Engineer: The target is a bacterial DUF1788 domain-containing protein, possibly just one domain of it, and the binder is a 65-residue minibinder.
Target sequence: MSAIDRLLSNYSRQVRLPWSANMSGKQRVWFAIYSPAEERRVRARLPQFEALTLEANHGWSTVDLTRLLPEFLAAHKYRESIFQKPQHLRVGNELEIRAAALVNEACSREEADAGSVVAVTGLASLFDFMRVSSLIERVEDSVRGRILVFFPGEYAGHVYRFMDARDGFNYMAVPITSTESFITP
Starting binder: MIKTFNFTSLRDAALFLAKLRSEGLSPEVDKVFDALIEAFVAGEEFSEEIDADGETLRITFKRER

Predicted structure:
């Protein structure tokens, strides 16, 4: 069984569990964790994540942040100055706020109700500009159902490491991995 | 004629593509940027071409660590 097949299987198991109305905001955050080398395979299998979610009688909607940076820069009121002196670019805080606004907007839509998953893709495009933990903290309270964050990186010992970031972070979310831990007495 | 633009950081590649996007090449730029991000995440070298009104622009990327 391939790593992506294991990830899909573990996702199917997670999404089929009963959803409690008394769940904390952080427990509504799910990380789909996969090796960065698998990025193309995971993106190709996004329709299967949707299908598994619909089969479990939950809604599915997406927000893709991949193109946020070039769209933000091309529409920026100071874009000409930025293009002239790109080495002085300081948009990290603005970009984090804009990314959070897109995710919060997606979570506020009628189809993203208490029984639905909002899938977030394209975080890697923002790697040099913000911390994933900061983005998630800005949006976690807007989630009515669940938010599924596609997370190229690793999870070990309750620490999440995005891509090849030097530092990991601690967050009390639900990790969905491609690995199984089997402990015998 | 092919003009080649070589990038070693995602920041610089994104700025160049944002400039092209602002000049009206949005569909071509968006496809190239999507592919660039996939290569960036996978740690792969990247090369793609954009057709810009009879001119071919080659965008290459190799991440510096």
């Amino acid at each position: 069984m391939s790593a992506i097949d294991r990830l899909l299987s573990n996702y199917s198991r997670q999404v089929r569990l009963p959803w409690s109305a008394n769940m904390s905001g952080k427990q509504r955050v799910w990380f789909a964790i996969y090796s960065p080398a698998e990025e193309r395979r995971v993106r190709a299998r996004l329709p299967q994540f949707e299908a598994l979610t619909l089969e479990a009688n939950h809604g599915w909607s997406t927000v893709d942040l991949t193109r946020l940076l070039p769209e933000f820069l091309a529409a920026h009121k100071y874009r000409e100055s930025i293009f002239q002196k790109p080495q002085h670019l300081r948009v990290g805080n603005e970009l984090e706020i804009r990314a959070a606004a897109l995710v919060n907007e997606a979570c506020s839509r009628e189809e993203a109700d208490a029984g639905s998953v909002v899938a977030v893709t394209g975080l890697a495009s923002l790697f040099d500009f913000m911390r994933v933990s900061s983005l998630i903290e800005r949006v976690e309270d807007s989630v009515r159902g669940r938010i599924l964050v596609f997370f190229p990186g690793e999870y070990a010992g309750h620490v999440y490491r995005f891509m090849d970031a030097r530092d990991g972070f601690n967050y009390m979310a639900v990790p969905i991995t491609s690995t199984e831990s089997f402990i015998t007495p | 004629m092919i003009k080649t633009f070589n990038f070693t950081s995602l920041r610089d590649a994104a700025l160049f593509l944002a400039k092209l996007r602002s000049e009206g090449l949005s569909p071509e730029v968006d496809k190239v940027f999507d592919a660039l991000i996939e290569a960036f995440v996978a740690g792969e070298e990247f090369s793609e071409e954009i057709d810009a009104d009879g001119e071919t622009l080659r965008i290459t990327f190799k991440r510096e660590r």
What is the site like?

Analyst: It is mostly helical. The target offers nonpolar side chains such as Pro70, Leu73, Phe83 and Phe127, alongside charged ones such as Arg40, Arg43, Arg67 and Glu71. All structures and binding outcomes here are computed predictions, not measurements.

Engineer: The reference is the best design so far, initially the starting binder. Its Arg21, in helix 1, rests against target Pro70 and Glu71. How does the replacement Arg21Leu compare?

Analyst: It probably outperforms the reference, and takes its place. Leucine keeps both contacts and adds target Ala74, suggesting that a compact nonpolar side chain suits this patch.

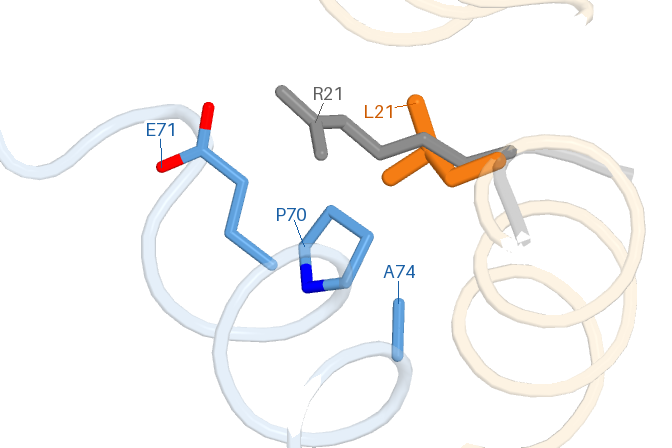
Arg21Leu beside target Pro70, Glu71 and Ala74, with the old side chain gray, the new one orange and target residues blue. Throughout, dashed lines are the polar contacts of just the one model drawn; the text follows the consensus of the predictions, so the two can differ.

Engineer: Binder Ile37, in helix 2, touches target Thr66 and Ser125. Say we introduce Ile37Glu: gain, loss or no real change?

Analyst: A predicted loss. Glutamate forms a salt bridge with target Arg43 and hydrogen bonds to Thr66 and the Ser125 backbone, but sits near the negative Glu39. Repulsion and the cost of shedding water may outweigh those bonds in this setting.

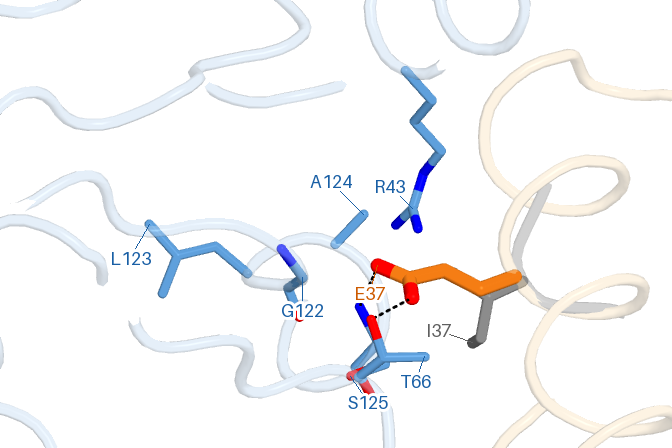
Ile37Glu with target Arg43, Thr66, Gly122 and Ser125.

Engineer: Binder Ala18, in helix 1, nestles among target Pro70, Leu73, Ala74 and Phe83. Which way does binding move with Ala18Phe?

Analyst: Sharply downward, in the prediction. No reliable binding arrangement emerges, probably because the ring cannot fit a space that snugly holds a methyl group.

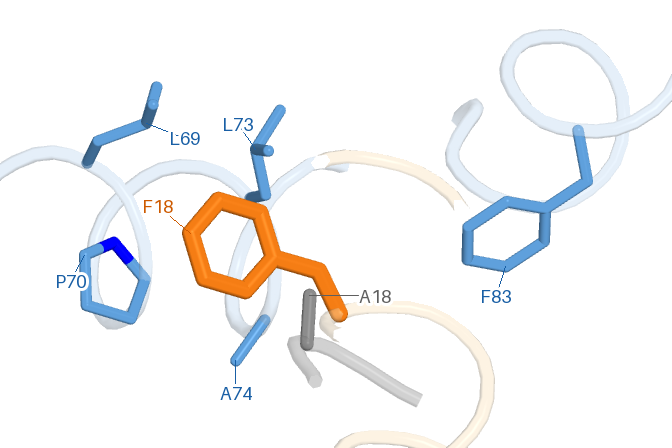
Ala18Phe with target Pro70, Leu73, Ala74 and Phe83.

Engineer: Binder Ala42, in helix 2, only grazes target Pro36 and Arg40. Is Ala42Gly likely to make the binder stickier?

Analyst: No, likely less sticky. Glycine brushes target Pro36 and Ala37, while binder Asp34 loses its salt bridge to target Arg67. The added flexibility may loosen the helix.

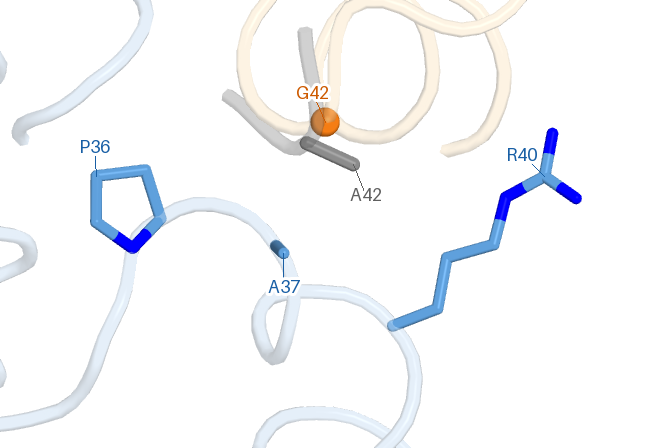
Ala42Gly with target Pro36, Ala37 and Arg40.

Engineer: Binder Glu38, in helix 2, lies against target Arg40 and Arg43, pairing with the former. Is it fair to say Glu38Arg outperforms the reference?

Analyst: No, it is predicted to underperform. The new arginine puts positive charge beside target Arg40, so repulsion is the likely cause. Binder Asp34 also loses its salt bridge.

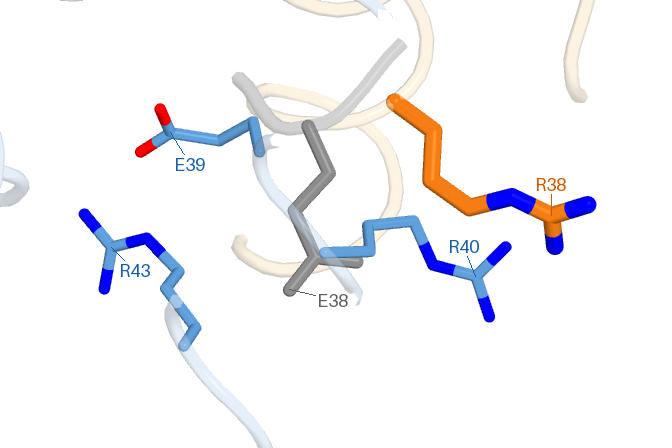
Ala-scale neighbors aside, Glu38Arg is shown with target Glu39, Arg40 and Arg43.

Engineer: That Asp34, also in helix 2, pairs with target Arg67. Evaluate Asp34Val.

Analyst: It probably underperforms the reference. Valine only skims target Arg43 and Thr66, apparently giving up a useful charge pair for little packing.

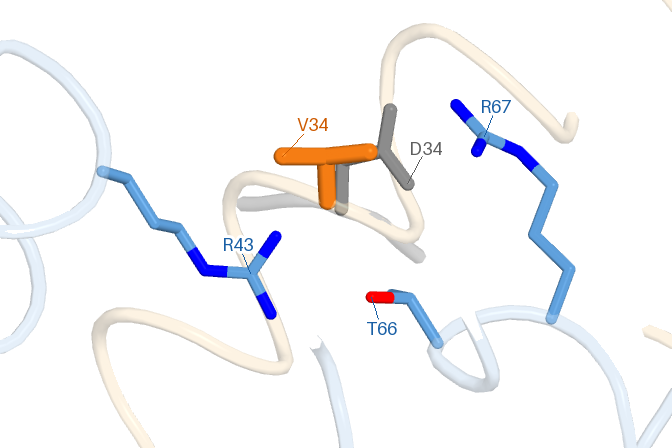
Asp34Val with target Arg43, Thr66 and Arg67.

Engineer: Binder Asp30, in helix 2, also pairs with target Arg67 but lies near Glu71. Is Asp30Tyr a gain, a loss or neither?

Analyst: A predicted gain, and this candidate becomes the reference. Tyrosine lies against both target residues and hydrogen bonds to Glu71. Added packing and relief from like charges plausibly repay the lost salt bridge.

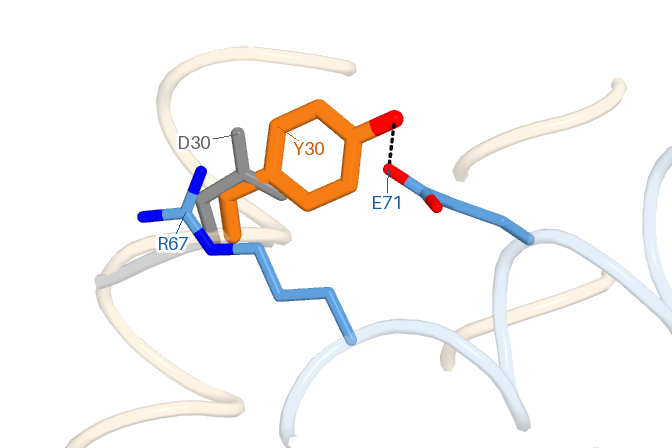
Asp30Tyr with target Arg67 and Glu71.

Engineer: Binder Arg11, in helix 1, hydrogen bonds to the target's Pro86 backbone and touches Leu89 and Phe129. Binder Ala42 makes only glancing contact, and loop residue Glu44 pairs with target Arg40. Where does binding go with Arg11Phe, Ala42Phe and Glu44Ile together?

Analyst: Steeply downward, as modelled. Phe11 adds target Leu73 and Val91 but loses the hydrogen bond, Phe42 meets target Ala37 and Arg40, and Ile44 finds no stable partner. Lost polar bonds or added bulk could be responsible, but no single replacement can be blamed.

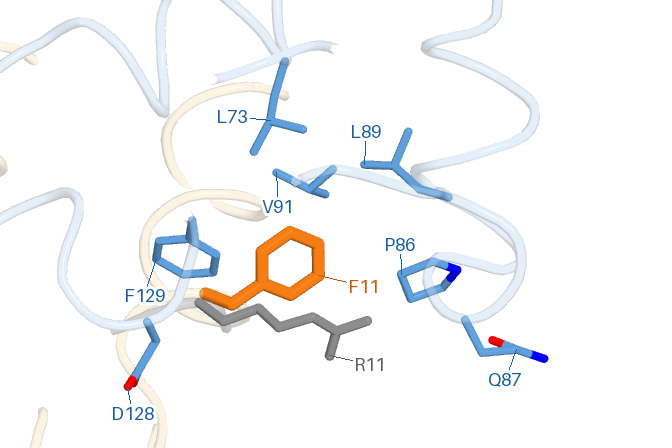
Arg11Phe with target Leu73, Pro86, Leu89, Val91 and Phe129.

Engineer: In helix 1, binder Leu10 touches target Ser125, and Leu15 touches target Leu73, Phe83, Pro86 and Leu89. Tyr30 still spans target Arg67 and Glu71. Would Leu10Phe, Leu15Ile and Tyr30Asp make it stickier?

Analyst: No, likely less sticky. Phe10 keeps its contact, Ile15 retains only target Phe83 and Pro86, and Asp30 pairs with target Arg67 again. Undoing the favorable tyrosine may contribute, though the effects are not separated.

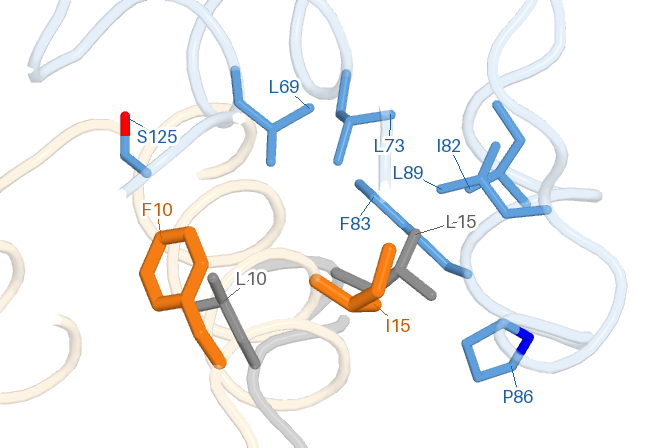
Leu15Ile and Leu10Phe with target Leu73, Phe83, Pro86, Leu89 and Ser125.

Engineer: Binder Leu15 has those same nonpolar partners, Ile37 touches target Thr66 and Ser125, and Ala42 grazes target Pro36 and Arg40. Does combining Leu15Ile, Ile37Glu and Ala42Leu outperform the reference?

Analyst: Yes, it is predicted to, and all three are carried forward. Ile15 meets target Ile82, Phe83, Pro86 and Leu89. Glu37 pairs with target Arg43, this time without crowding Glu39, and Leu42 covers target Ala37, Glu39 and Arg40. Ile37Glu was unfavorable alone, so context seems to matter, and the credit belongs to the set.

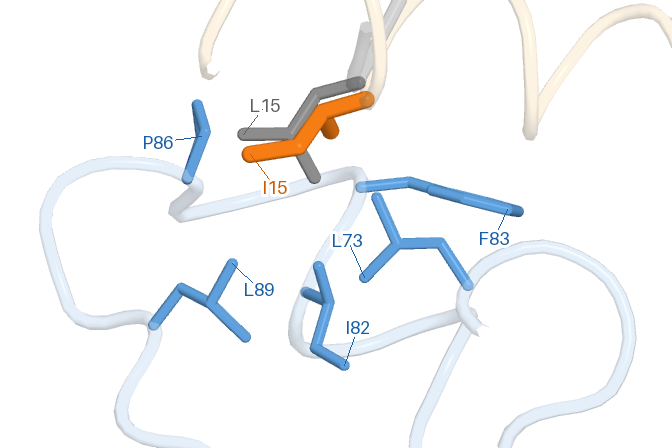
Leu15Ile with target Leu73, Ile82, Phe83, Pro86 and Leu89.

Engineer: Binder Arg11 still bonds to the target's Pro86 backbone and touches Leu89 and Phe129. Evaluate Arg11Lys.

Analyst: It probably matches the reference, which stays. Lysine keeps the packing without the hydrogen bond, suggesting that this bond is dispensable when a long, positive side chain remains.

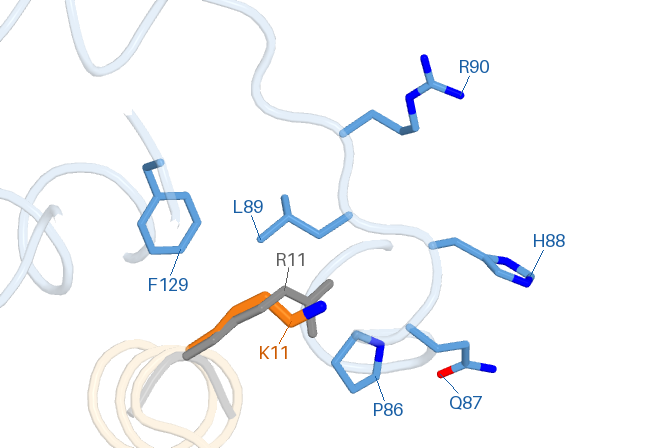
Arg11Lys with target Pro86, Leu89 and Phe129.

Engineer: Binder Leu21 now rests on target Pro70 and Ala74. Say we make Leu21Gly: gain, loss or no change?

Analyst: A predicted loss. A backbone hydrogen bond to target Arg79 appears, but the side-chain packing vanishes, and binder Ile15 and Ser22 lose contacts too. The patch seems to need covering, and glycine may also weaken the helix.

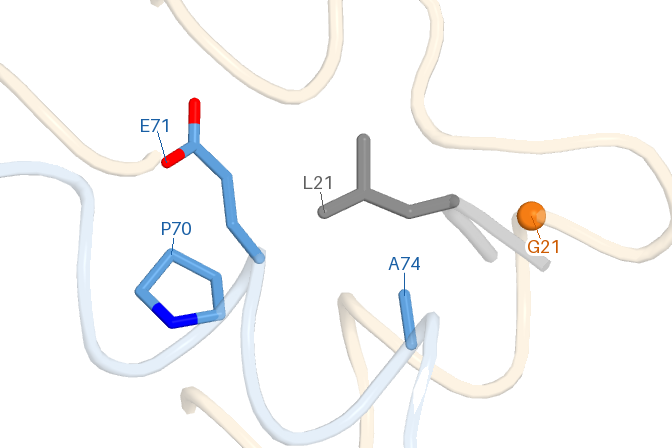
Leu21Gly with target Pro70, Glu71 and Ala74.

Engineer: Along helix 2, binder Phe33 touches target Thr66, Arg67, Pro70 and Ser125; Glu37 pairs with target Arg43; and Phe40 meets target Ala124, Phe127 and Met163. Which way does binding move with Phe33Leu, Glu37Gly and Phe40Ala?

Analyst: Far downward, by prediction. Leu33 keeps only target Arg67 and Pro70, while Gly37 and Ala40 hardly reach the target. Shrinking all three probably hollows out the interface, though their individual shares are unknown.

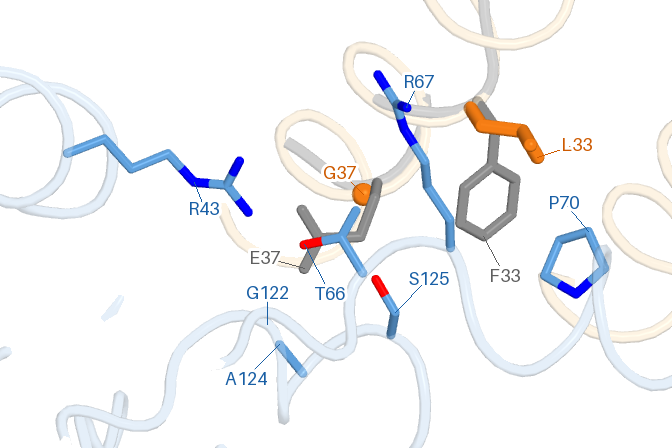
Phe33Leu and Glu37Gly with target Arg43, Thr66, Arg67, Pro70 and Ser125.

Engineer: Binder Ala14, in helix 1, sits against target Leu69. Is Ala14Asp likely to be stickier?

Analyst: No, likely much less sticky. Aspartate still touches that leucine, which probably buries a charge without a partner. Binder Phe33 also loses contact with target Thr66 and Ser125.

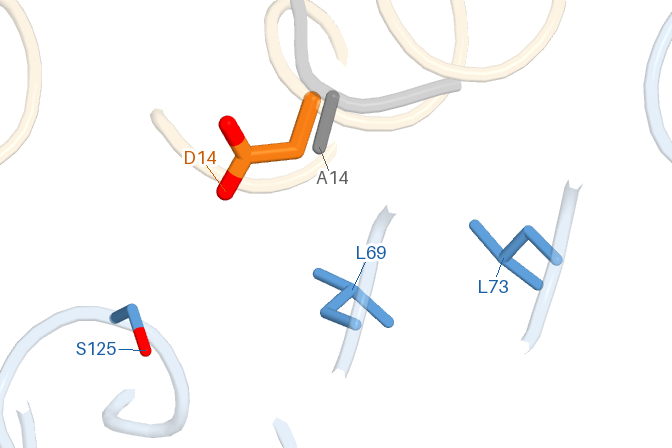
Ala14Asp with target Leu69, Leu73 and Ser125.

Engineer: Binder Glu38 now forms salt bridges with both target Arg40 and Arg43. Does Glu38Ile outperform the reference?

Analyst: No, predicted binding is on par, and the reference stays. Isoleucine lies against both arginines, so packing may substitute for charge pairing. That fits repulsion being the trouble with Glu38Arg.

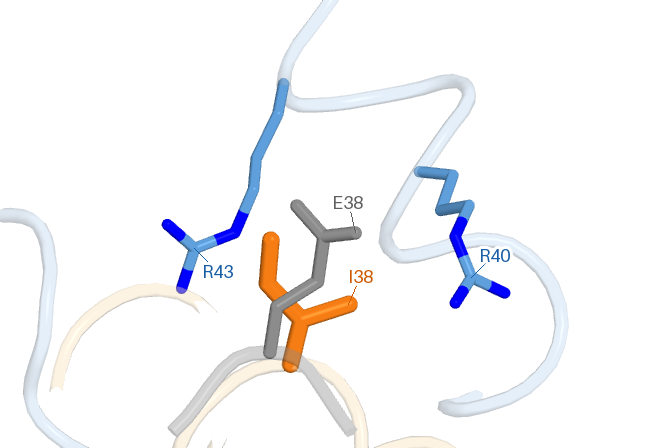
Glu38Ile with target Arg40 and Arg43.

Engineer: Binder Arg11 and Phe33 have the partners already described, and Val41, in helix 2, fits among target Pro36, Glu39, Pro152 and Met163. Evaluate Arg11Tyr, Phe33Val and Val41Trp together.

Analyst: This candidate probably underperforms the reference by a wide margin. Tyr11 loses the hydrogen bond and target Leu89, Val33 loses target Ser125, and Trp41 trades target Glu39 and Pro152 for Asp164. Poorly matched sizes are a plausible cause, but none is isolated.

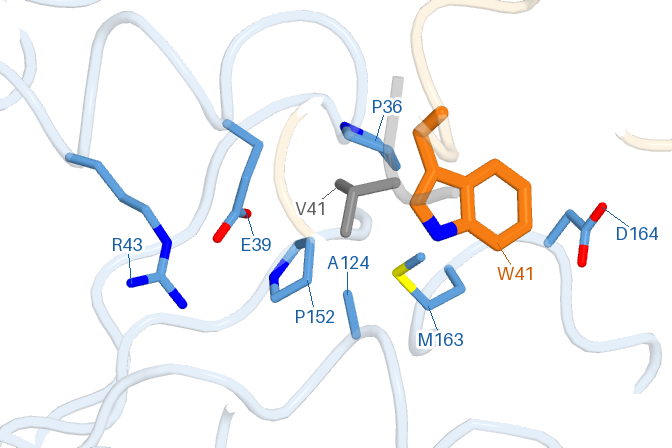
Val41Trp with target Pro36, Glu39, Pro152, Met163 and Asp164.

Engineer: Which design comes out best overall?

Analyst: The one carrying Leu15Ile, Arg21Leu, Asp30Tyr, Ile37Glu and Ala42Leu. It is predicted to bind far better than the start, with a confidently modelled interface.
Final binder: MIKTFNFTSLRDAAIFLAKLLSEGLSPEVYKVFDALEEAFVLGEEFSEEIDADGETLRITFKRER

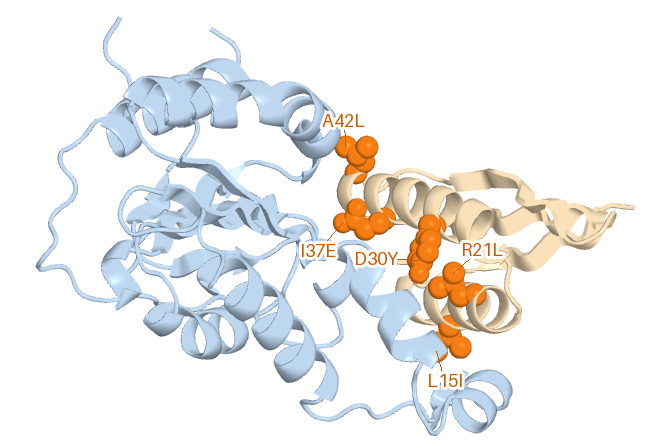
The whole final complex, with the target pale blue, the binder pale orange and side chains that differ from the start as orange spheres.

Engineer: What does this target want from a binder?

Analyst: On helix 1, the predictions favor small alanines at 14 and 18, nonpolar packing at 15, leucine at 21 over target Pro70 and Ala74, and arginine or lysine at 11.

On helix 2, they favor tyrosine at 30 against target Arg67 and Glu71, aspartate at 34 pairing with Arg67, and glutamate or isoleucine at 38. Phe33, Phe40 and Val41 pack broadly and look worth keeping, though they change only in combinations. Glu37 and Leu42 are supported only as a set with Ile15.

The predictions argue against bulk at 18, negative charge at 14, positive charge at 38, and glycine at 21 or 42.